User: An aspartate sits among leucines and lysines on a helical face of my target, a STAS domain-containing protein from Polyangia. How does my nanobody meet that surface?

Target: MTDTTTRPSGSDTDIKGPGYRVWFDAPARTVHFEGVLRLSTSEYKPIEDLLDRVLLDHPALGLRMTELQFLNSSGINMLYKFAIAARKKGDIEVKVHGSSTIPWQGKSLPNLKKFLPTIVIALD

Starting nanobody: QLQLVESGGGLVQAGGSMRLSCAASRNISFLAMGWHRQAPGKQRELVAKIEGGSTDYADSVKGRFTISRDNTKNTVYLQMNSLKVEDTAVYYCAAKGGLSGREYWGQGTQVTVSS

In silico complex, binder last:
């Protein structure tokens, strides 16, 4: 019997798995990313679903990544897809809050501006 | 929760025209949208799709059907001209999430083309 992939737990807006959590803070209109995201492309689908729904529902939103210690290449690709989708929607404000002390963020988050020129990126 | 509701179906004589509408509960301007149909005893098939300004059609409907959308009304249309008996089916509106590819479907509207 082949092993099944561990599914994320939680809800449609609060996705939890081994060592990570991604959740939508509705009062702040912010998606929080926490922990270590080292998922396969298919395992990102629930998080991509969340991002699709937030884009559908909100003209302004934040991505808070100050507690996201690691994001693998598939996860970075997910962020690029988000920026492309937000640009297609148009008339949307996106703010990204990250940490200058987390190396992947300084290397990868500024690249989002290539896909969504109006994005605001703040690294604390 | 994106909801899609089709309307405009009914009975029409062969050679006639009919316009289907799909009302979305959210802004769909950035999504790929499409019309599918399912005739009795057959598999559901793509009829027309629209993404941005790009449209595409099944060979069986090219030149007869036109997909369009009005983003100010969150509505997608299917104009069906020169209808044939073989166009008889339940027509479904569908949307596809930009990141996940998750599909959203309406409940369908019946189109019956009589000879």
């Amino acid at each position: 019997m082949t092993d099944t992939t561990t599914r994320p737990s939680g809800s449609d807006t609060d996705i939890k798995g081994p060592g990570y959590r991604v959740w939508f803070d509705a009062p702040a209109r912010t998606v929080h990313f926490e922990g270590v995201l080292r998922l396969s492309t298919s395992e990102y689908k629930p998080i991509e679903d969340l991002l699709d729904r937030v884009l559908l529902d909100h003209p302004a939103l934040g991505l808070r990544m100050t507690e996201l210690q690691f994001l693998n290449s598939s996860g970075i690709n997910m962020l690029y897809k988000f920026a492309i989708a937000a640009r297609k929607k148009g008339d949307i404000e996106v703010k990204v809050h990250g940490s200058s002390t987390i190396p992947w963020q300084g290397k990868s988050l500024p690249n989002l501006k290539k896909f969504l020129p109006t994005i605001v990126i703040a690294l604390d | 929760q994106l909801q899609l509701v089709e309307s405009g179906g009914g009975l029409v004589q062969a050679g006639g025209s009919m316009r289907l509408s799909c009302a979305a509960s959210r802004n769909i301007s950035f999504l790929a949208m499409g019309w599918h149909r399912q005739a009795p005893g057959k598999q559901r098939e793509l009829v027309a799709k629209i993404e941005g300004g790009s449209t595409d059609y099944a060979d069986s409907v090219k030149g007869r059907f036109t997909i369009s959308r009005d983003n100010t009304k969150n509505t997608v249309y299917l104009q069906m001209n020169s209808l044939k008996v073989e166009d008889t089916a339940v027509y479904y509106c569908a949307a596809k999430g930009g990141l996940s590819g998750r599909e959203y479907w309406g409940q369908g509207t019946q189109v019956t083309v009589s000879s």

Reply: That aspartate is the target's Asp52, numbering sequentially along each chain, and it hydrogen-bonds to Gly98, Leu99 and Ser100 in the binder's CDR3 loop. In CDR1, Phe30 lies against target leucines and lysines, and Arg26 forms a salt bridge with the target's Asp57. All structures and outcomes here are computed predictions, not laboratory measurements. Each candidate is made from the template, meaning the best design so far, and compared with it.

User: What happens with Ser100 to Leu in the binder?

Reply: The mutation is predicted to be very harmful. Serine hydrogen-bonds to the target's Asp49 and Asp52, and its backbone to Lys45 and Asp52. The leucine candidate cannot be placed reliably, so its contacts are unknown, but a greasy side chain probably cannot replace a small hydroxyl beside these carboxylates.

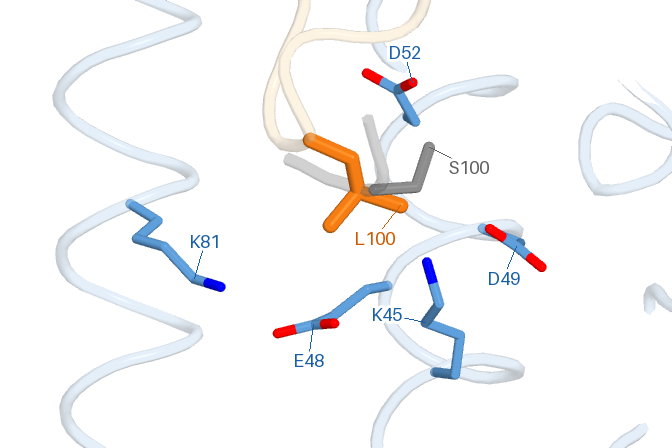
Ser100 to Leu, with the old side chain gray, the new one orange, and target Lys45, Asp49 and Asp52 blue. Here and below, any dashes link polar atoms that lie close in one sampled model; the text follows the consensus of the predictions, so the two can differ.

User: And Phe30 to Met, in CDR1?

Reply: This candidate ranks lower. Methionine keeps the ring's contacts with the target's Leu55, Leu56, Lys88 and Lys89 and adds Ala85, but the binder's Gly98 loses its backbone hydrogen bond to Asp52. A flexible chain may brace this patch less well than a flat ring.

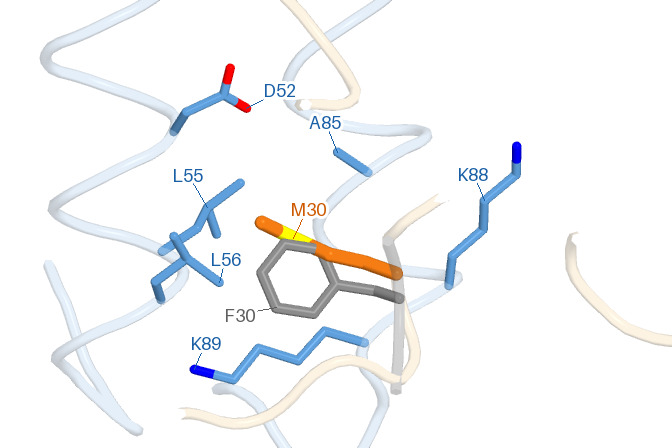
Phe30 to Met, with target Leu55, Leu56, Ala85, Lys88 and Lys89.

User: What about Gly97 to Tyr, in CDR3?

Reply: It is predicted to be harmless but brings no gain, so the template stays. Glycine only grazes the target's Asp52, whereas tyrosine rests against Asp52 and Leu56. Meanwhile, the binder's Gly98 loses its bond to Asp52, and its Arg102 is no longer near the target's Arg53. Gains and losses may cancel.

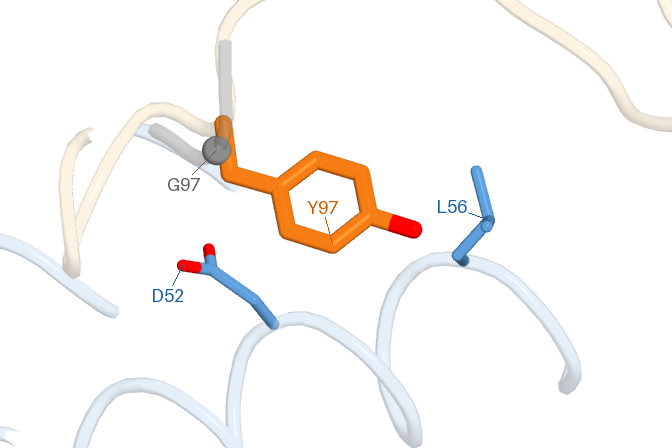
Gly97 to Tyr, with target Asp52 and Leu56.

User: How does Phe30 to Tyr fare?

Reply: Predicted affinity rises, and this candidate becomes the template. Tyrosine touches the same target residues as phenylalanine: Leu55, Leu56, Lys88 and Lys89. Its hydroxyl might suit the lysine-lined edge of the patch, but no new hydrogen bond appears to explain the gain.

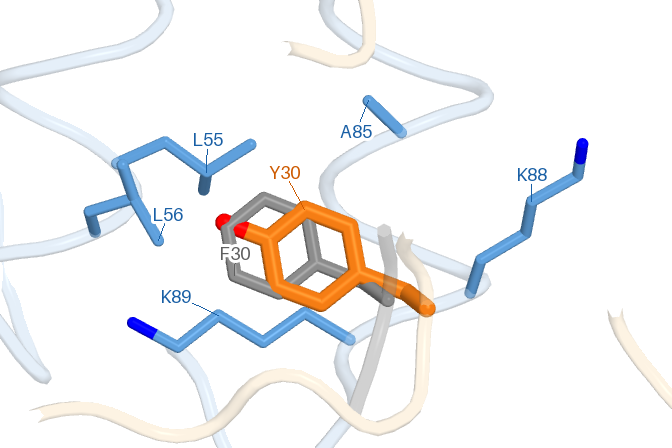
Phe30 to Tyr, with target Leu55, Leu56, Lys88 and Lys89.

User: What does Tyr30 to Gln do?

Reply: The modelled interaction gets much weaker. Glutamine keeps contact with the target's Lys89 but gives up Leu55, Leu56 and Lys88. Leucines and the hydrocarbon stems of lysines offer a nonpolar surface, which a polar amide probably covers poorly.

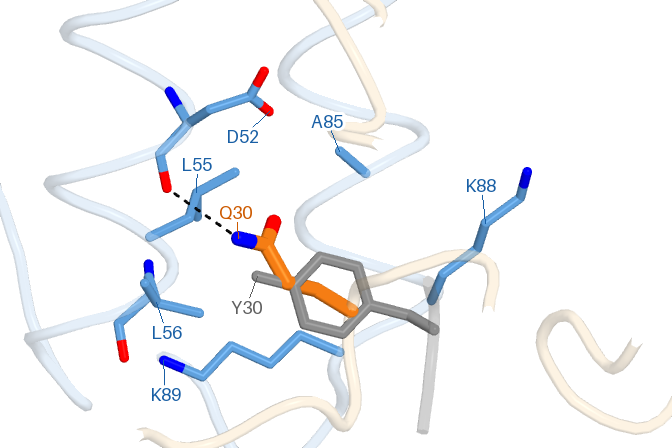
Tyr30 to Gln, with target Leu55, Leu56, Lys88 and Lys89.

User: And Leu99 to Asp, in CDR3?

Reply: The predicted effect is strongly negative. Leucine nestles among the target's Glu48, Leu51, Asp52, Lys81 and Phe82, with backbone hydrogen bonds to Asp52 and Lys81. No trustworthy arrangement emerges for the aspartate candidate. It likely suffers both from losing hydrophobic packing and from bringing negative charge near Glu48 and Asp52.

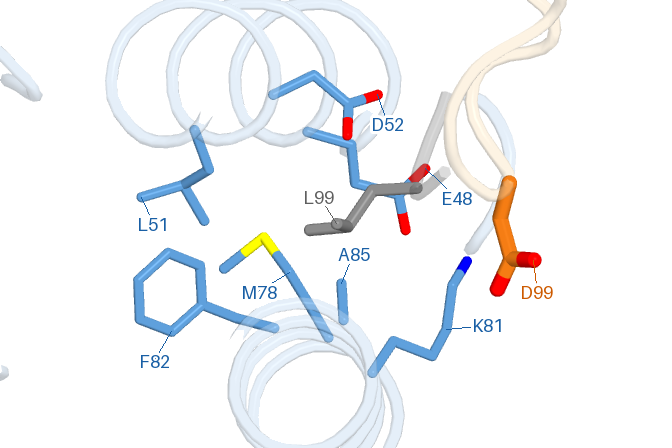
Leu99 to Asp, laid onto the template's pose, with target Glu48, Leu51, Asp52, Lys81 and Phe82.

User: How about Ser29 to Arg, in CDR1?

Reply: Predicted affinity falls. Serine just brushes the target's Lys89, while arginine hydrogen-bonds to that residue's backbone and forms a salt bridge with Asp91. The binder's Tyr30 also reaches the target's Ala85. These added contacts don't explain the drop, though pinning down a long, well-solvated side chain may carry a cost.

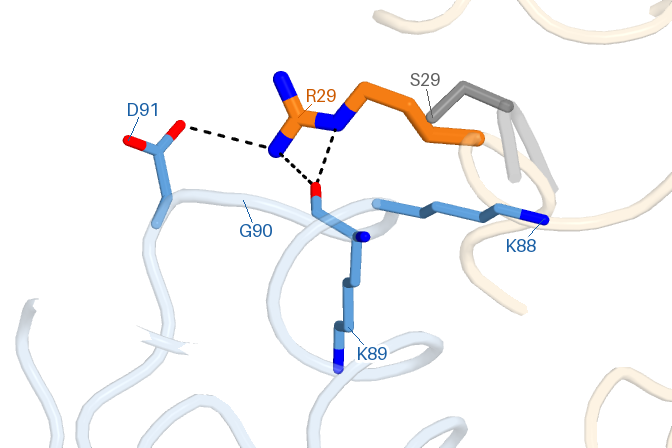
Ser29 to Arg, with target Lys88, Lys89, Gly90 and Asp91.

User: What comes of Gly53 to Asp, in CDR2?

Reply: The candidate ranks about level with the template, which keeps glycine. Neither residue makes lasting contact with the target, so the added charge presumably faces solvent.

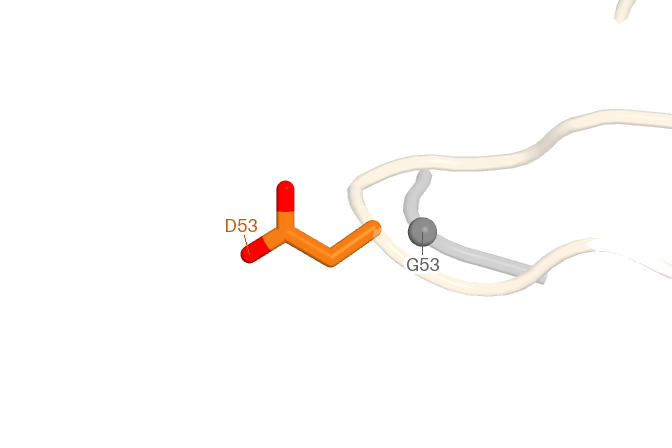
Gly53 to Asp, with no target residue close enough to draw.

User: And Glu103 to Leu, in CDR3?

Reply: This mutation is predicted to be helpful, and Leu103 joins Tyr30 in the template. Neither glutamate nor leucine touches the target consistently, so the contacts offer no explanation. An indirect effect on the loop is possible.

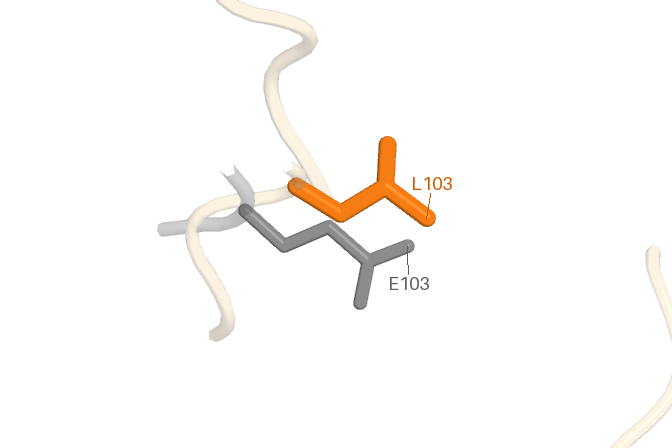
Glu103 to Leu, with no target residue close enough to draw.

User: What does Gly97 to Val do?

Reply: The modelled interaction gets weaker. Valine presses on the target's Asp52, which glycine hardly reaches. Size alone is an unlikely cause, since the larger tyrosine is tolerated in an earlier template. Valine branches right beside the backbone, which may suit this loop's shape less well.

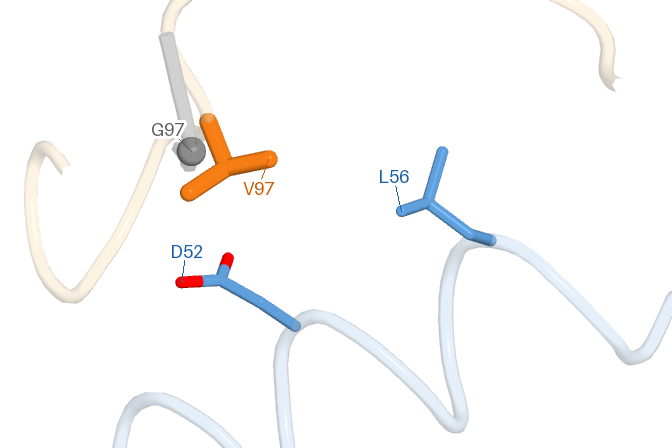
Gly97 to Val, with target Asp52 and Leu56.

User: How does Arg102 to Met fare, in CDR3?

Reply: It ranks lower. Arginine sits near the target's similarly charged Arg53, while methionine lies against Asp49. Elsewhere, the binder's Gln1 gains a backbone hydrogen bond to the target's Asp57, and its Tyr104 meets Leu56. However, Leu99 loses its backbone bond to the target's Lys81, and Ser100 trades its bond to Lys45 for simple packing. Disturbing CDR3 may outweigh any relief from repulsion.

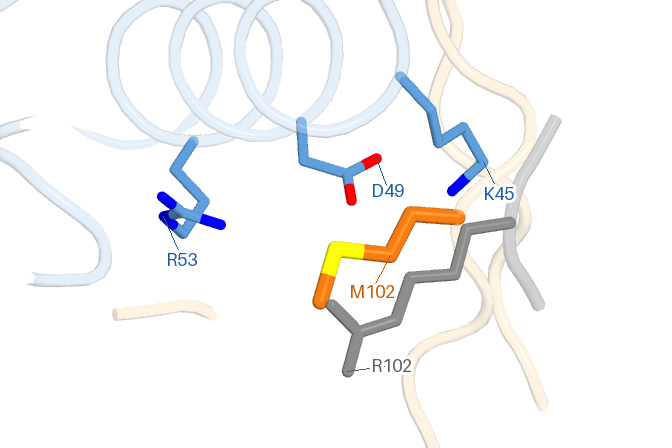
Arg102 to Met, with target Lys45, Asp49 and Arg53.

User: What about Glu51 to Asn, in CDR2?

Reply: Predicted affinity is essentially unchanged, and the template stays. Glutamate forms a salt bridge with the target's Lys88, whereas asparagine finds no steady partner. The bridge apparently adds little, as is common where water competes for the charges.

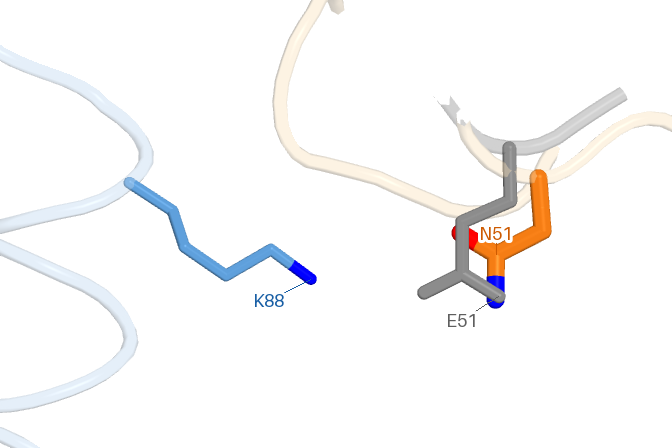
Glu51 to Asn, with target Lys88.

User: And Leu99 to Trp?

Reply: Predicted affinity falls sharply. Tryptophan touches all of leucine's target neighbors plus Ala85, but the backbone hydrogen bonds to Asp52 and Lys81 vanish. The binder's Ser100 now leans on Asp52, losing its backbone bond there and its hydrogen bond to Asp49. New contacts from the binder's Tyr30 to Lys88 and Tyr104 to Leu56 don't compensate. The bulky ring probably pushes the loop out of its hydrogen-bonding position.

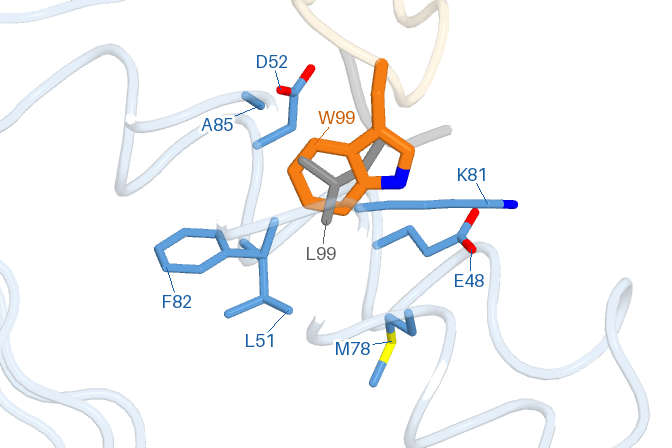
Leu99 to Trp, with target Glu48, Leu51, Asp52, Lys81, Phe82 and Ala85.

User: What happens with Gly98 to Ala, in CDR3?

Reply: The modelled interaction gets stronger, and Ala98 is carried into the template. Both residues make the same backbone hydrogen bond to the target's Asp52. With no new contact to credit, one plausible reason is that alanine restricts the backbone and steadies the loop.

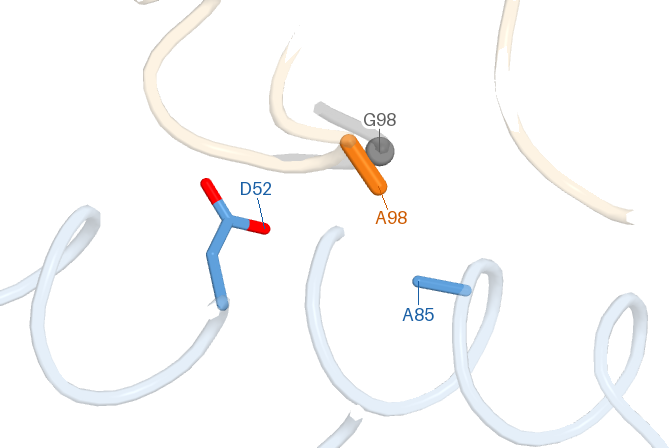
Gly98 to Ala, with target Asp52 and Ala85.

User: How about Tyr30 to Gly?

Reply: The predicted effect is negative. The ring's packing against the target's Leu55, Leu56, Lys88 and Lys89 shrinks to a glancing touch on Lys88. The binder's Asn27 picks up Lys89, which may soften the loss. Glutamine's larger drop comes in a different template, so the two aren't directly comparable.

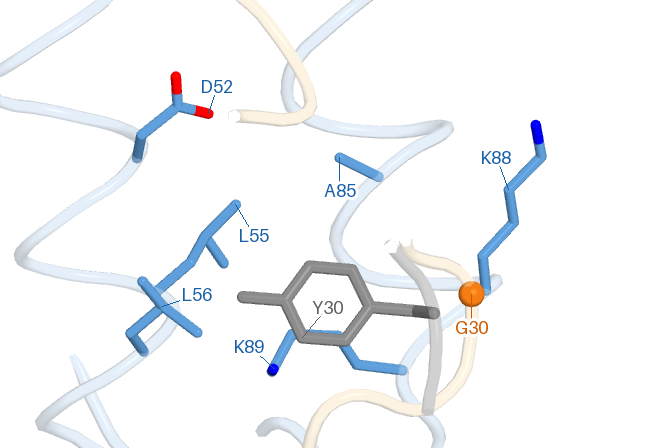
Tyr30 to Gly, with target Leu55, Leu56, Lys88 and Lys89.

User: And Tyr30 to Phe?

Reply: It is predicted to be harmless, ranking about the same, so Tyr30 stays. Both rings cover the same target leucines and lysines. Tyrosine's earlier advantage doesn't show in this template, which suggests that the ring matters more consistently than the hydroxyl.

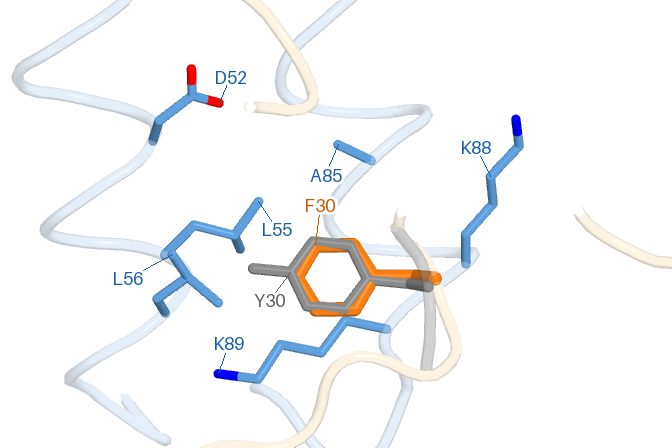
Tyr30 to Phe, with target Leu55, Leu56, Lys88 and Lys89.

User: What does Leu103 to Asp do?

Reply: The predicted effect is neutral, and the template keeps leucine. Neither residue has a stable target contact. Because aspartate is acidic like the original glutamate, the earlier gain here is hard to attribute simply to removing charge or adding hydrophobicity.

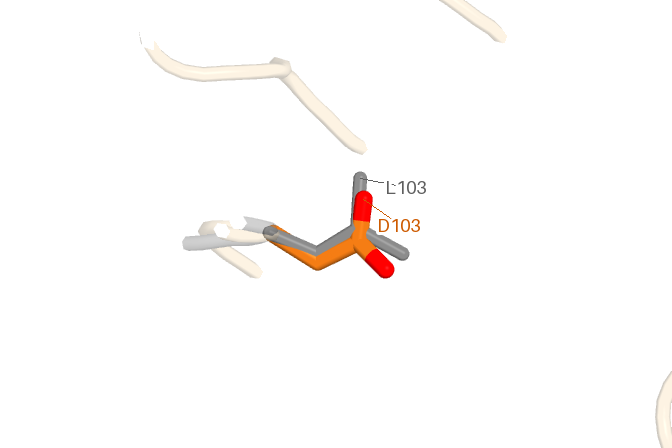
Leu103 to Asp, with no target residue close enough to draw.

User: Which candidate ranks highest overall?

Reply: The one combining Phe30 to Tyr, Gly98 to Ala and Glu103 to Leu. It ranks far higher than the start, and its interface is predicted with confidence.

Its sequence: QLQLVESGGGLVQAGGSMRLSCAASRNISYLAMGWHRQAPGKQRELVAKIEGGSTDYADSVKGRFTISRDNTKNTVYLQMNSLKVEDTAVYYCAAKGALSGRLYWGQGTQVTVSS

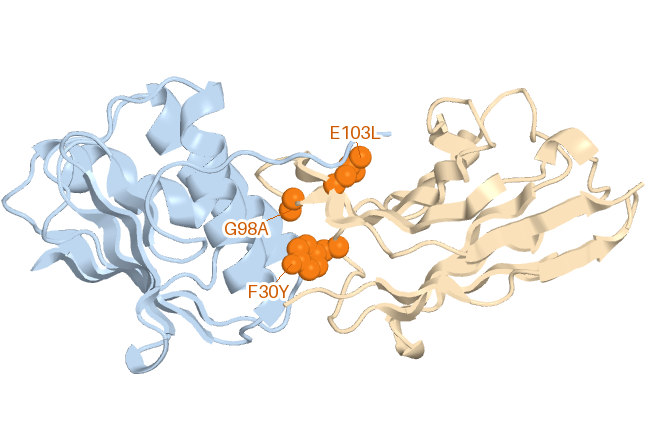
The whole final complex, with the target pale blue, the binder pale orange, and side chains that differ from the start as orange spheres.

User: So what does this target want from a binder?

Reply: The predictions favor a CDR3 whose backbone at positions 98 to 100 hydrogen-bonds to the target's Asp52. They prefer alanine over glycine at 98, a medium-sized hydrophobic leucine at 99 against the target's Leu51 and Phe82, and a small polar serine at 100 beside Asp49 and Asp52. Arginine is preferred to methionine at 102, despite nearby positive charge.

In CDR1, they favor an aromatic ring at 30, spanning the target's Leu55, Leu56, Lys88 and Lys89. The binder's Arg26 and framework Leu2 also touch Leu56, and Arg26 pairs with Asp57, though neither position is varied. Binder positions 51, 53 and 103 tolerate the mutations tried.

The predictions disfavor aspartate or tryptophan at 99, leucine at 100, losing the ring at 30, valine at 97 and arginine at 29. Extra packing appears to be a poor trade when it costs CDR3 its hydrogen bonds.